Designing a minibinder against the acetolactate synthase small subunit

The target is the acetolactate synthase small subunit from Eubacteriales.

Target sequence: KELKPEKSVYRELIMVKVCATAEQRQGVISVADIFRAKIIDIAPESLMIELTGNQQKIDAFIGLLEGYEILELARTGIAGLGRGTEPVVRLD

Starting binder: SERELLRELRRLERAIRELAKAYYALRAMARRAENSGGGDDDDDDDFIEFLEDLLERFRKKFRKIKKEYRKVKKILKEFAREERSQ

Folding the sequences together gives this model.
């Protein structure tokens, strides 16, 4: 099947809540920082993290967080646009 | 105080262990991408480059945390020497 990944940009947004005590928090924050994700909430035993990226980046991030207990995960689904002036499917 | 430094040392030890776990998981992902990337698709090469960039970011953070750990450990050794000389 023909694929043109360099002709399109794909993004997905996720929000993930992980179980992390105060002592575990540094590890989770370090992973988030390296992925350039945003910490959007901090609670006594949890962190909520926002990440945007392609599917591979998001899957890798989720994979690294499986060492912690994932409490909730919300995904928007993939959105894509073609590069330059090439049209993409639209819903008007 | 010595108690604050001991607490910080334990925190740094945990951070080192967590980063090491993440680093090895990331290396495993990179090896899997290289082995099962039988694609006619350029996405596999981009993903491998992305993973290598992440590995380097982990190494940099690892070096920073290890440096801080050694600083704290030196200060704690000085506290122990002062107690013995008293």
């Amino acid at each position: 099947k023909e694929l043109k990944p360099e002709k399109s940009v794909y993004r997905e947004l996720i929000m993930v809540k992980v179980c992390a005590t105060a002592e575990q928090r540094q590890g989770v924050i370090s992973v988030a920082d390296i992925f350039r994700a945003k910490i959007i909430d901090i609670a006594p035993e949890s962190l909520m993290i926002e990440l945007t990226g392609n599917q591979q980046k998001i899957d890798a991030f989720i994979g690294l967080l499986e060492g912690y207990e994932i409490l909730e995960l919300a995904r928007t689904g993939i959105a894509g646009l073609g590069r330059g002036t090439e049209p993409v499917v639209r819903l008007d | 105080s010595e108690r604050e430094l001991l607490r910080e040392l334990r925190r740094l030890e945990r951070a080192i262990r967590e980063l090491a776990k993440a680093y090895y998981a990331l290396r495993a992902m990179a090896r899997r991408a290289e082995n099962s990337g039988g694609g006619d698709d350029d996405d596999d090469d981009d993903f491998i480059e992305f993973l290598e960039d992440l590995l380097e970011r982990f190494r940099k953070k690892f070096r920073k945390i290890k440096k801080e750990y050694r600083k704290v450990k030196k200060i704690l050794k000085e506290f122990a020497r002062e107690e013995r000389s008293q």

Every structure and binding effect described here comes from computation, not from measurement.

The first design changes the starting binder at three positions, E18→D in helix 1 and L54→D and K61→Y in helix 2. Predicted affinity is lower. Originally, E18 hydrogen bonds to the target's Y68, L54 lies against its I34 and F35, and K61 forms a salt bridge with its D33. The variant has no reliable placement on the target. Putting a charge against nonpolar side chains may be costly, but any of the three changes could be responsible.

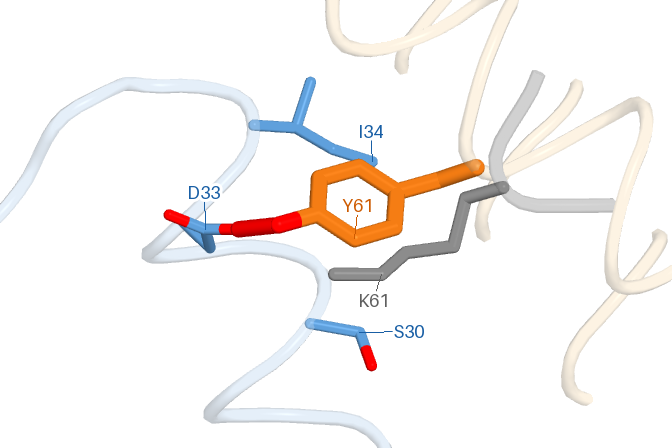
K61→Y near the target's S30, D33 and I34, with the old side chain gray, the new one orange and target residues blue. Each close-up shows one of several predicted models, with close polar atoms joined by dashes; the text goes by what most predictions agree on, which may be fewer bonds.

Combining L26→F in helix 1 with D43→E in helix 2 is predicted to weaken binding. L26 only grazes the target's L64, and D43 its Q56. Both replacements are larger, so crowding is conceivable, but the new complex is too uncertain to show it.

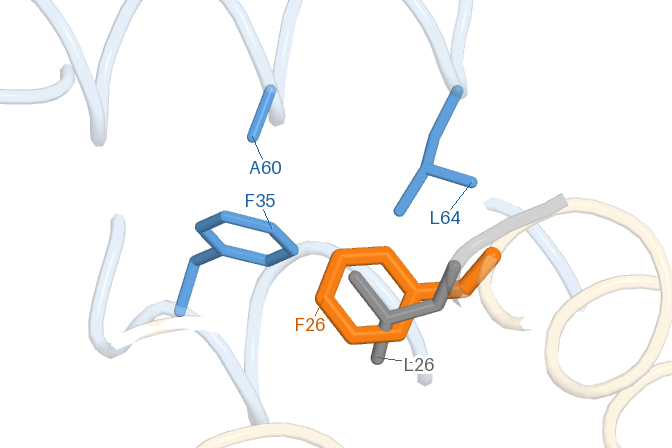
L26→F with the target's F35, A60 and L64.

R14→S in helix 1 and R57→F in helix 2 give a predicted loss. R14 rests on the target's E23. R57 lies along the target's I34 and R36 and hydrogen bonds to the I34 backbone. Phenylalanine removes the like charge beside R36, but its side chain cannot make that bond. No dependable binding geometry emerges.

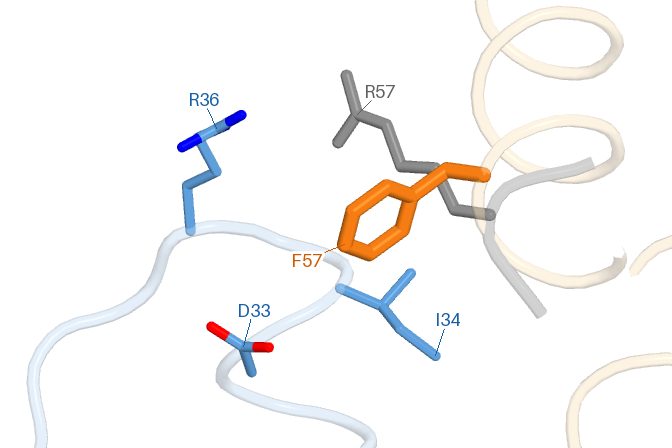
R57→F beside the target's D33, I34 and R36.

With L54→M and R57→I, both in helix 2, predicted affinity again falls below that of the start. The pair could offer nonpolar surface to the target's I34 and F35, yet the model cannot place the binder with confidence. As in the previous design, R57's hydrogen bond to the target backbone is given up, which hints that it matters.

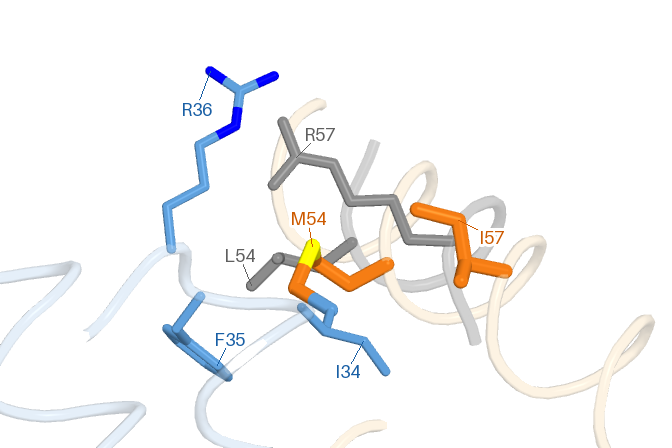
L54→M and R57→I near the target's I34, F35 and R36.

Next come R11→I and E18→T in helix 1, and the result is a large predicted gain. R11 had hydrogen bonded to the target's Q26, whereas I11 packs against its E23 and Q26. T18 keeps glutamate's contact with the target's G27 and the hydrogen bond to its Y68. Elsewhere, binder R10 gains a salt bridge to target E23, binder F58 reaches target V31, and binder K61 loses its bridge to target D33. Compact, branched side chains may seat the helix better, though the credit cannot be divided. This design becomes the incumbent.

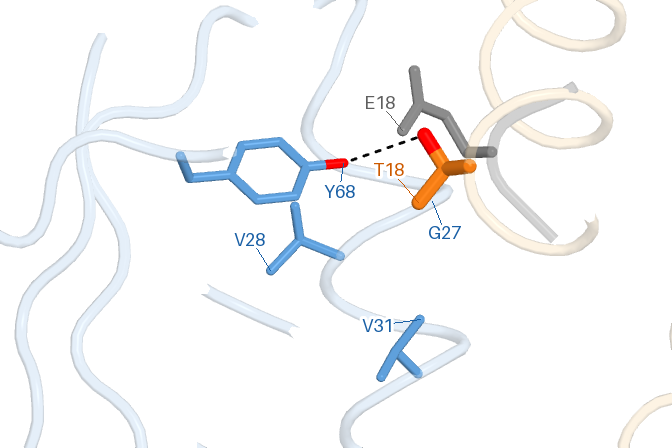
E18→T among the target's G27, V28, V31 and Y68.

R14→S, now alone, is predicted to strengthen binding. In the incumbent, R14 touches the target's E23 and Q24 and forms a salt bridge with E23. Serine stays against E23 and hydrogen bonds to its backbone instead, while binder R10 also loses its bridge to that residue. A short, close hydrogen bond seems to be worth more here than exposed charge pairs. S14 is carried forward.

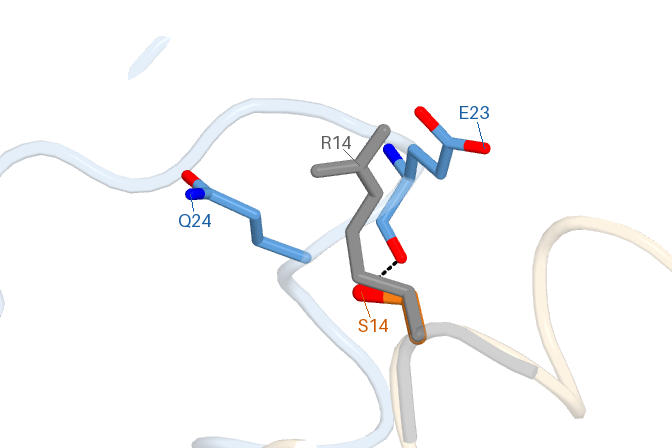
R14→S next to the target's E23 and Q24.

Three helix 1 changes, I11→P, A22→F and L26→F, make predicted affinity much lower. I11 had covered the target's E23 and Q26, A22 its L64, and L26 its F35 and L64. The variant's position is unresolved. Proline tends to disrupt helices, and two new rings may overfill the space around target L64.

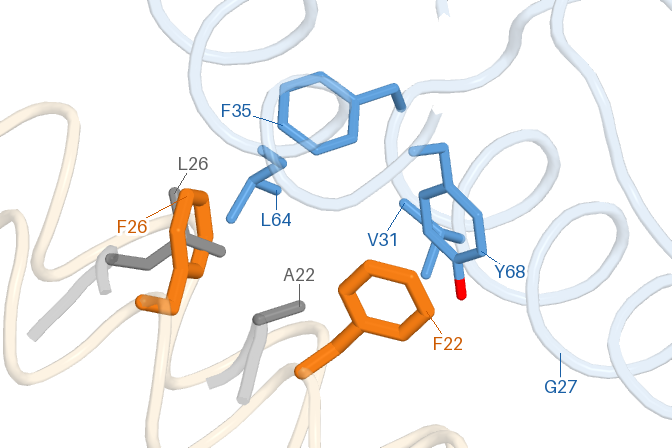
A22→F and L26→F with the target's G27, V31, F35, L64 and Y68.

F79→A, near the end of helix 2, leaves predicted affinity about the same. Neither side chain makes a lasting contact with the target, and the return of the bridge from binder R10 to target E23 brings no evident benefit. The incumbent keeps F79.

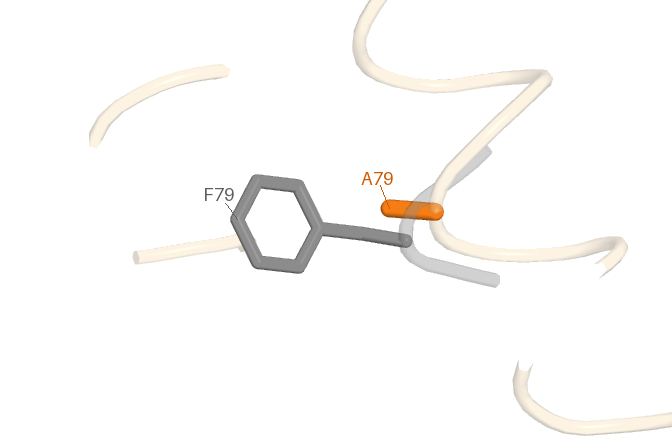
F79→A, with no target residue close enough to draw.

For L19→F with L26→G, both in helix 1, the predicted loss is large. L19 sits against the target's S30, and L26 against its F35 and L64. With no trustworthy model of the variant, the cause is open: glycine removes a packing side chain and loosens helices, while phenylalanine may be too bulky against S30.

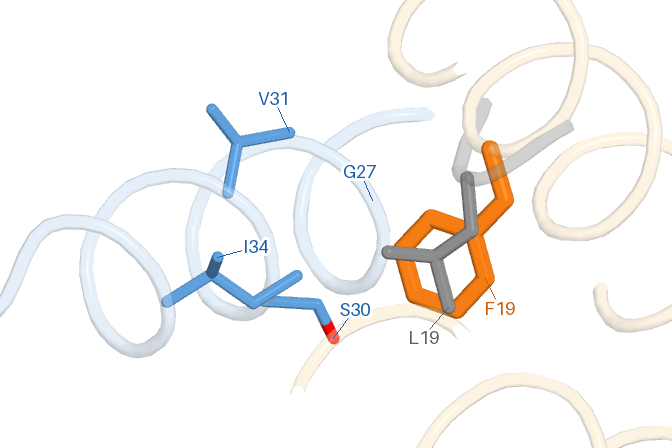
L19→F near the target's G27, S30, V31 and I34.

L19→A in helix 1 and K61→R in helix 2 are predicted to weaken binding sharply, and leave the binder without a settled position. Alanine would retain little of leucine's cover over the target's S30. Arginine preserves the charge and long stem of the lysine that lies on the target's I34, making L19→A the likelier culprit, though it is not tested alone.

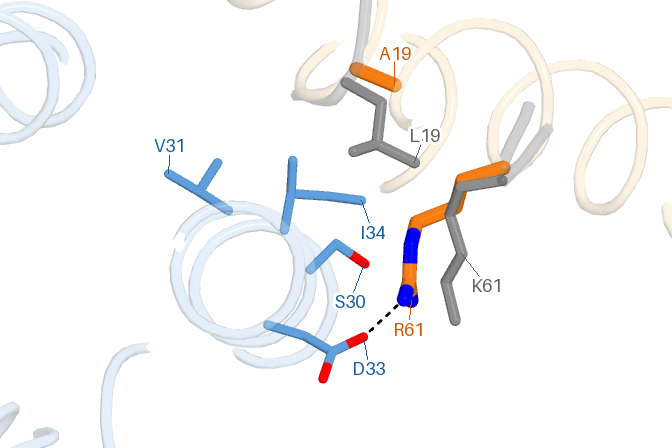
L19→A and K61→R with the target's S30, V31, D33 and I34.

On its own, L26→Y in helix 1 makes predicted affinity far lower. Leucine fits against the target's F35 and L64, but with tyrosine no convincing complex forms. A large ring with a polar tip probably cannot fit this nonpolar site, which also casts suspicion on the earlier phenylalanines here.

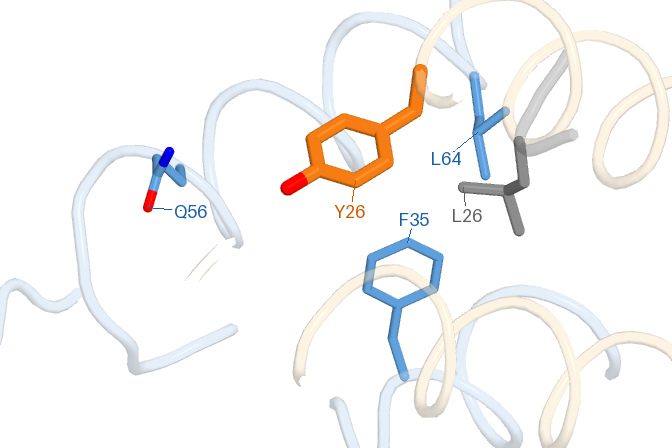
L26→Y laid onto the earlier design's pose, with the target's F35, Q56 and L64.

The helix 2 pair F50→E and L54→I produces no clear change in predicted affinity. F50 had packed against the target's F35 and K57; glutamate lets go of F35 and forms a salt bridge with K57. I54 keeps the target's F35 but loses its I34. Meanwhile binder D46 pairs with target R83, binder F58 reaches target F35, and binder L26 leaves target L64. The new contacts may simply offset the lost packing, and the incumbent stands.

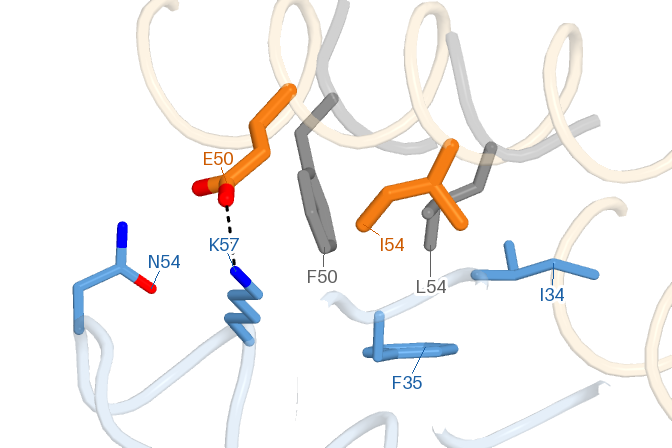
F50→E and L54→I near the target's I34, F35, N54 and K57.

S14→K and M29→I, in helix 1, bring a large predicted loss. Lysine makes a salt bridge with the target's E23 but gives up serine's bond to the backbone. Isoleucine touches the target's A60, as methionine did. The result fits the earlier preference for serine over a long, positive side chain, although the branched I29 may contribute.

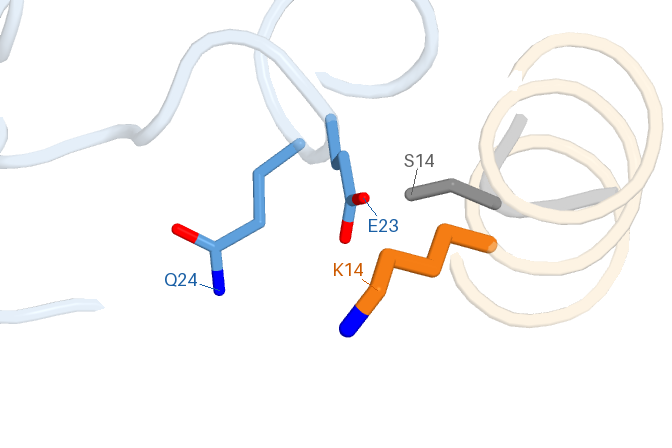
S14→K beside the target's E23 and Q24.

Predicted affinity drops steeply with D44→G and F58→E in helix 2. D44 only brushes the target's Q56, whereas F58 covers its V31 and I34. The variant cannot be positioned reliably. Replacing a ring with a charge on that nonpolar patch is a plausible cause, and glycine may also loosen the helix.

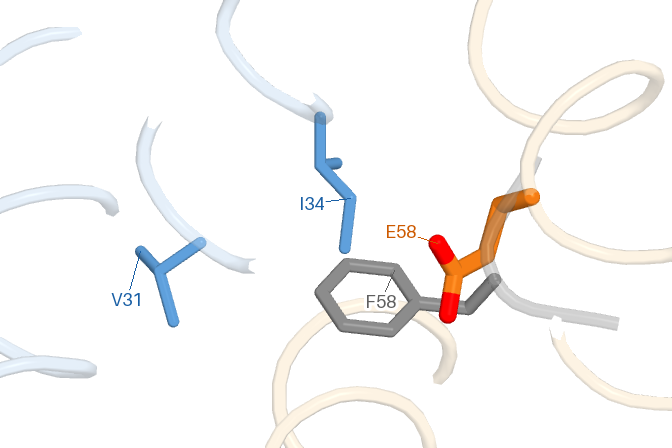
F58→E with the target's V31 and I34.

Another helix 2 pair, L54→E and F58→M, is predicted to weaken binding greatly. The original residues together cover the target's V31, I34 and F35, and without them the binding arrangement is uncertain. Glutamate, like the earlier aspartate at binder position 54, would press a charge against nonpolar groups. Methionine may also be a poor substitute for the flat ring.

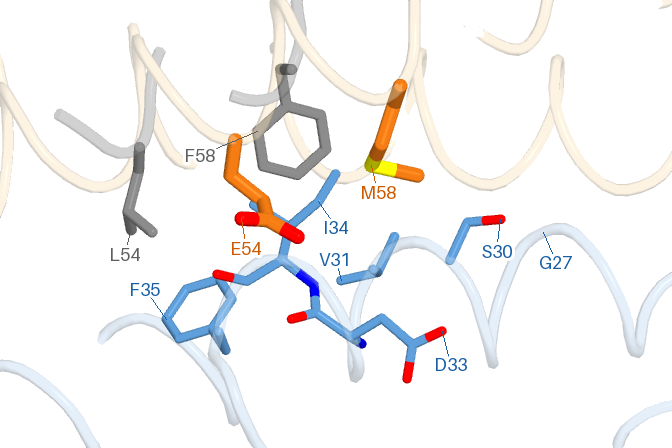
L54→E and F58→M laid onto the earlier design's pose, with the target's G27, S30, V31, D33, I34 and F35.

E34→K in helix 1 and F50→W in helix 2 raise predicted affinity. Binder position 34 has no persistent target contact with either residue. Tryptophan keeps phenylalanine's packing on the target's F35 and K57 and extends it to A60. The broader ring is the natural explanation, though an indirect effect of the charge reversal is possible. Both changes join the incumbent.

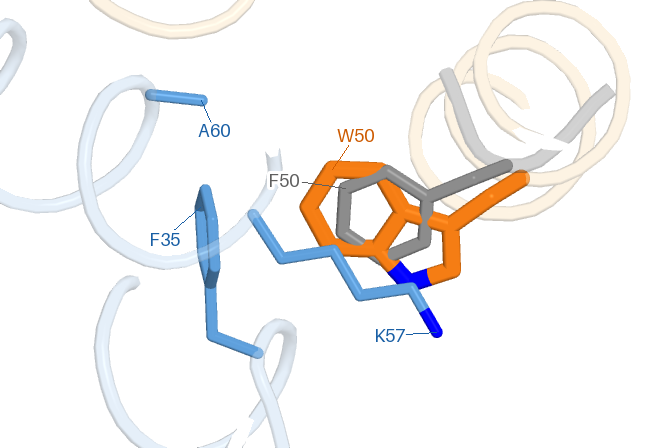
F50→W against the target's F35, K57 and A60.

Pairing L19→I in helix 1 with the reversal W50→F in helix 2 gives a predicted loss. Isoleucine still touches the target's S30, while phenylalanine keeps its F35 and K57 but no longer reaches A60. This supports the case for tryptophan, although the altered shape at binder position 19 could share the blame.

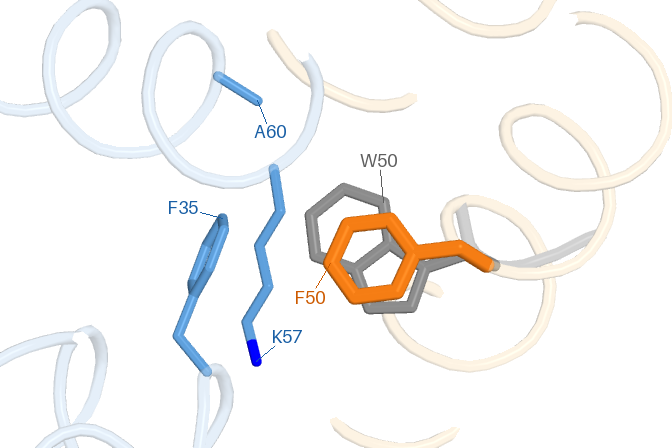
W50→F with the target's F35, K57 and A60.

With L26→V in helix 1, plus D45→Q and K61→R in helix 2, predicted affinity is higher. Valine keeps the target's L64 but releases its F35. Binder position 45 has no stable target contact before or after, and arginine lies on the target's I34 as lysine did. Binder A22 now reaches target V31, and binder M29 reaches target L64. A smaller side chain that is still nonpolar may let helix 1 settle closer, though no change is isolated. R61 is evidently tolerated, adding to the suspicion of the earlier L19→A. All three are carried forward.

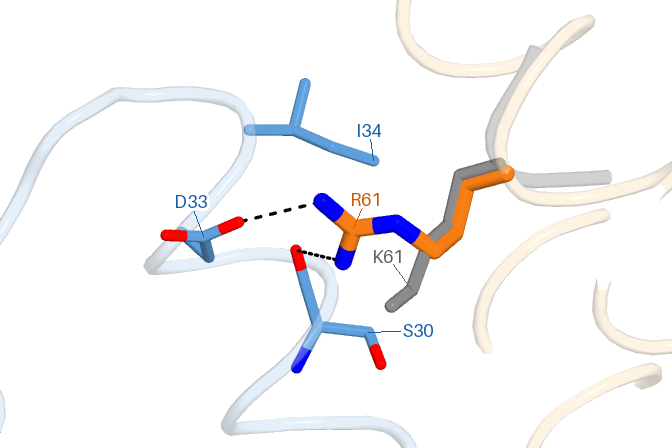
K61→R near the target's S30, D33 and I34.

L54→I in helix 2 has no appreciable effect on predicted affinity. Both side chains pack against the target's I34 and F35. Binder D46 and F47 gain contacts with target K57, while binder A22 loses target V31 and binder W50 loses target A60. These shifts appear to balance, and L54 stays.

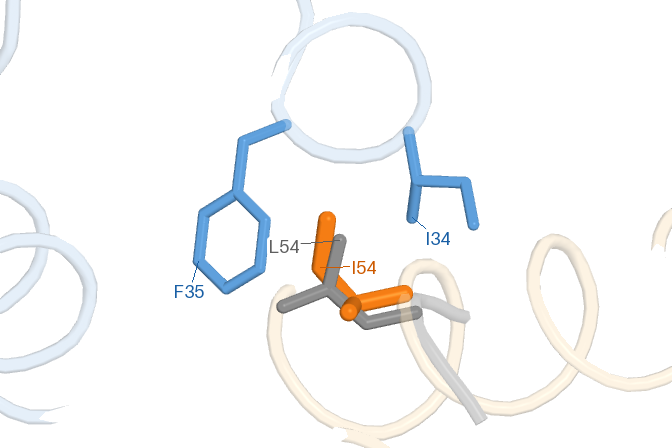
L54→I beside the target's I34 and F35.

The best design overall carries R11→I, R14→S, E18→T, L26→V, E34→K, D45→Q, F50→W and K61→R. Its predicted affinity is much higher than the starting binder's, and its interface is modelled with confidence.

Final binder: SERELLRELRILESAIRTLAKAYYAVRAMARRAKNSGGGDDDDDQDFIEWLEDLLERFRKRFRKIKKEYRKVKKILKEFAREERSQ

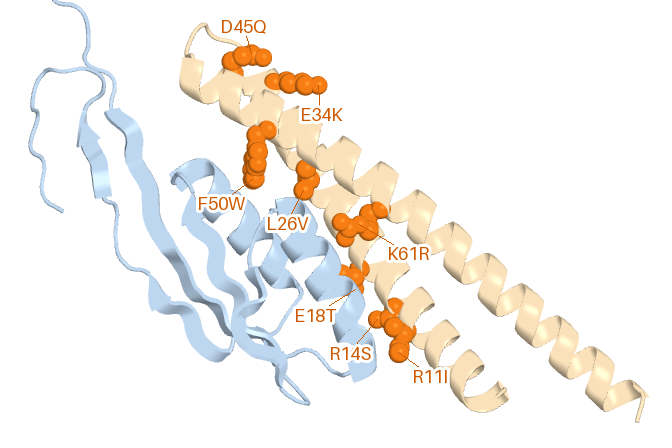
The whole final complex, with the target pale blue, the binder pale orange and side chains that differ from the start as orange spheres.

For this target, the predictions favor compact side chains where binder helix 1 meets the target's E23, Q26 and G27: isoleucine at 11, a serine at 14 that bonds to the E23 backbone, and threonine at 18. Further along, they favor leucine at 19 against target S30, with small nonpolar residues at 22 and 26 and methionine at 29 covering the target's V31, A60 and L64.

On helix 2, they favor tryptophan at 50 across the target's F35, K57 and A60, and leucine or isoleucine at 54 and phenylalanine at 58 on its I34 and F35 patch. R57 and R61 also lie against target I34, with R57 bonding to its backbone, while binder D44 and F47 meet target Q56.

The predictions argue most directly against tyrosine at binder position 26 and arginine at 14. Less certainly, because these came with other changes, they disfavor phenylalanine at 26, lysine at 14, acidic residues at 54 or 58, replacing L19 or R57, and proline or glycine in the contact helices. Across these designs, close packing and hydrogen bonds to the target backbone are better guides to predicted affinity than added salt bridges.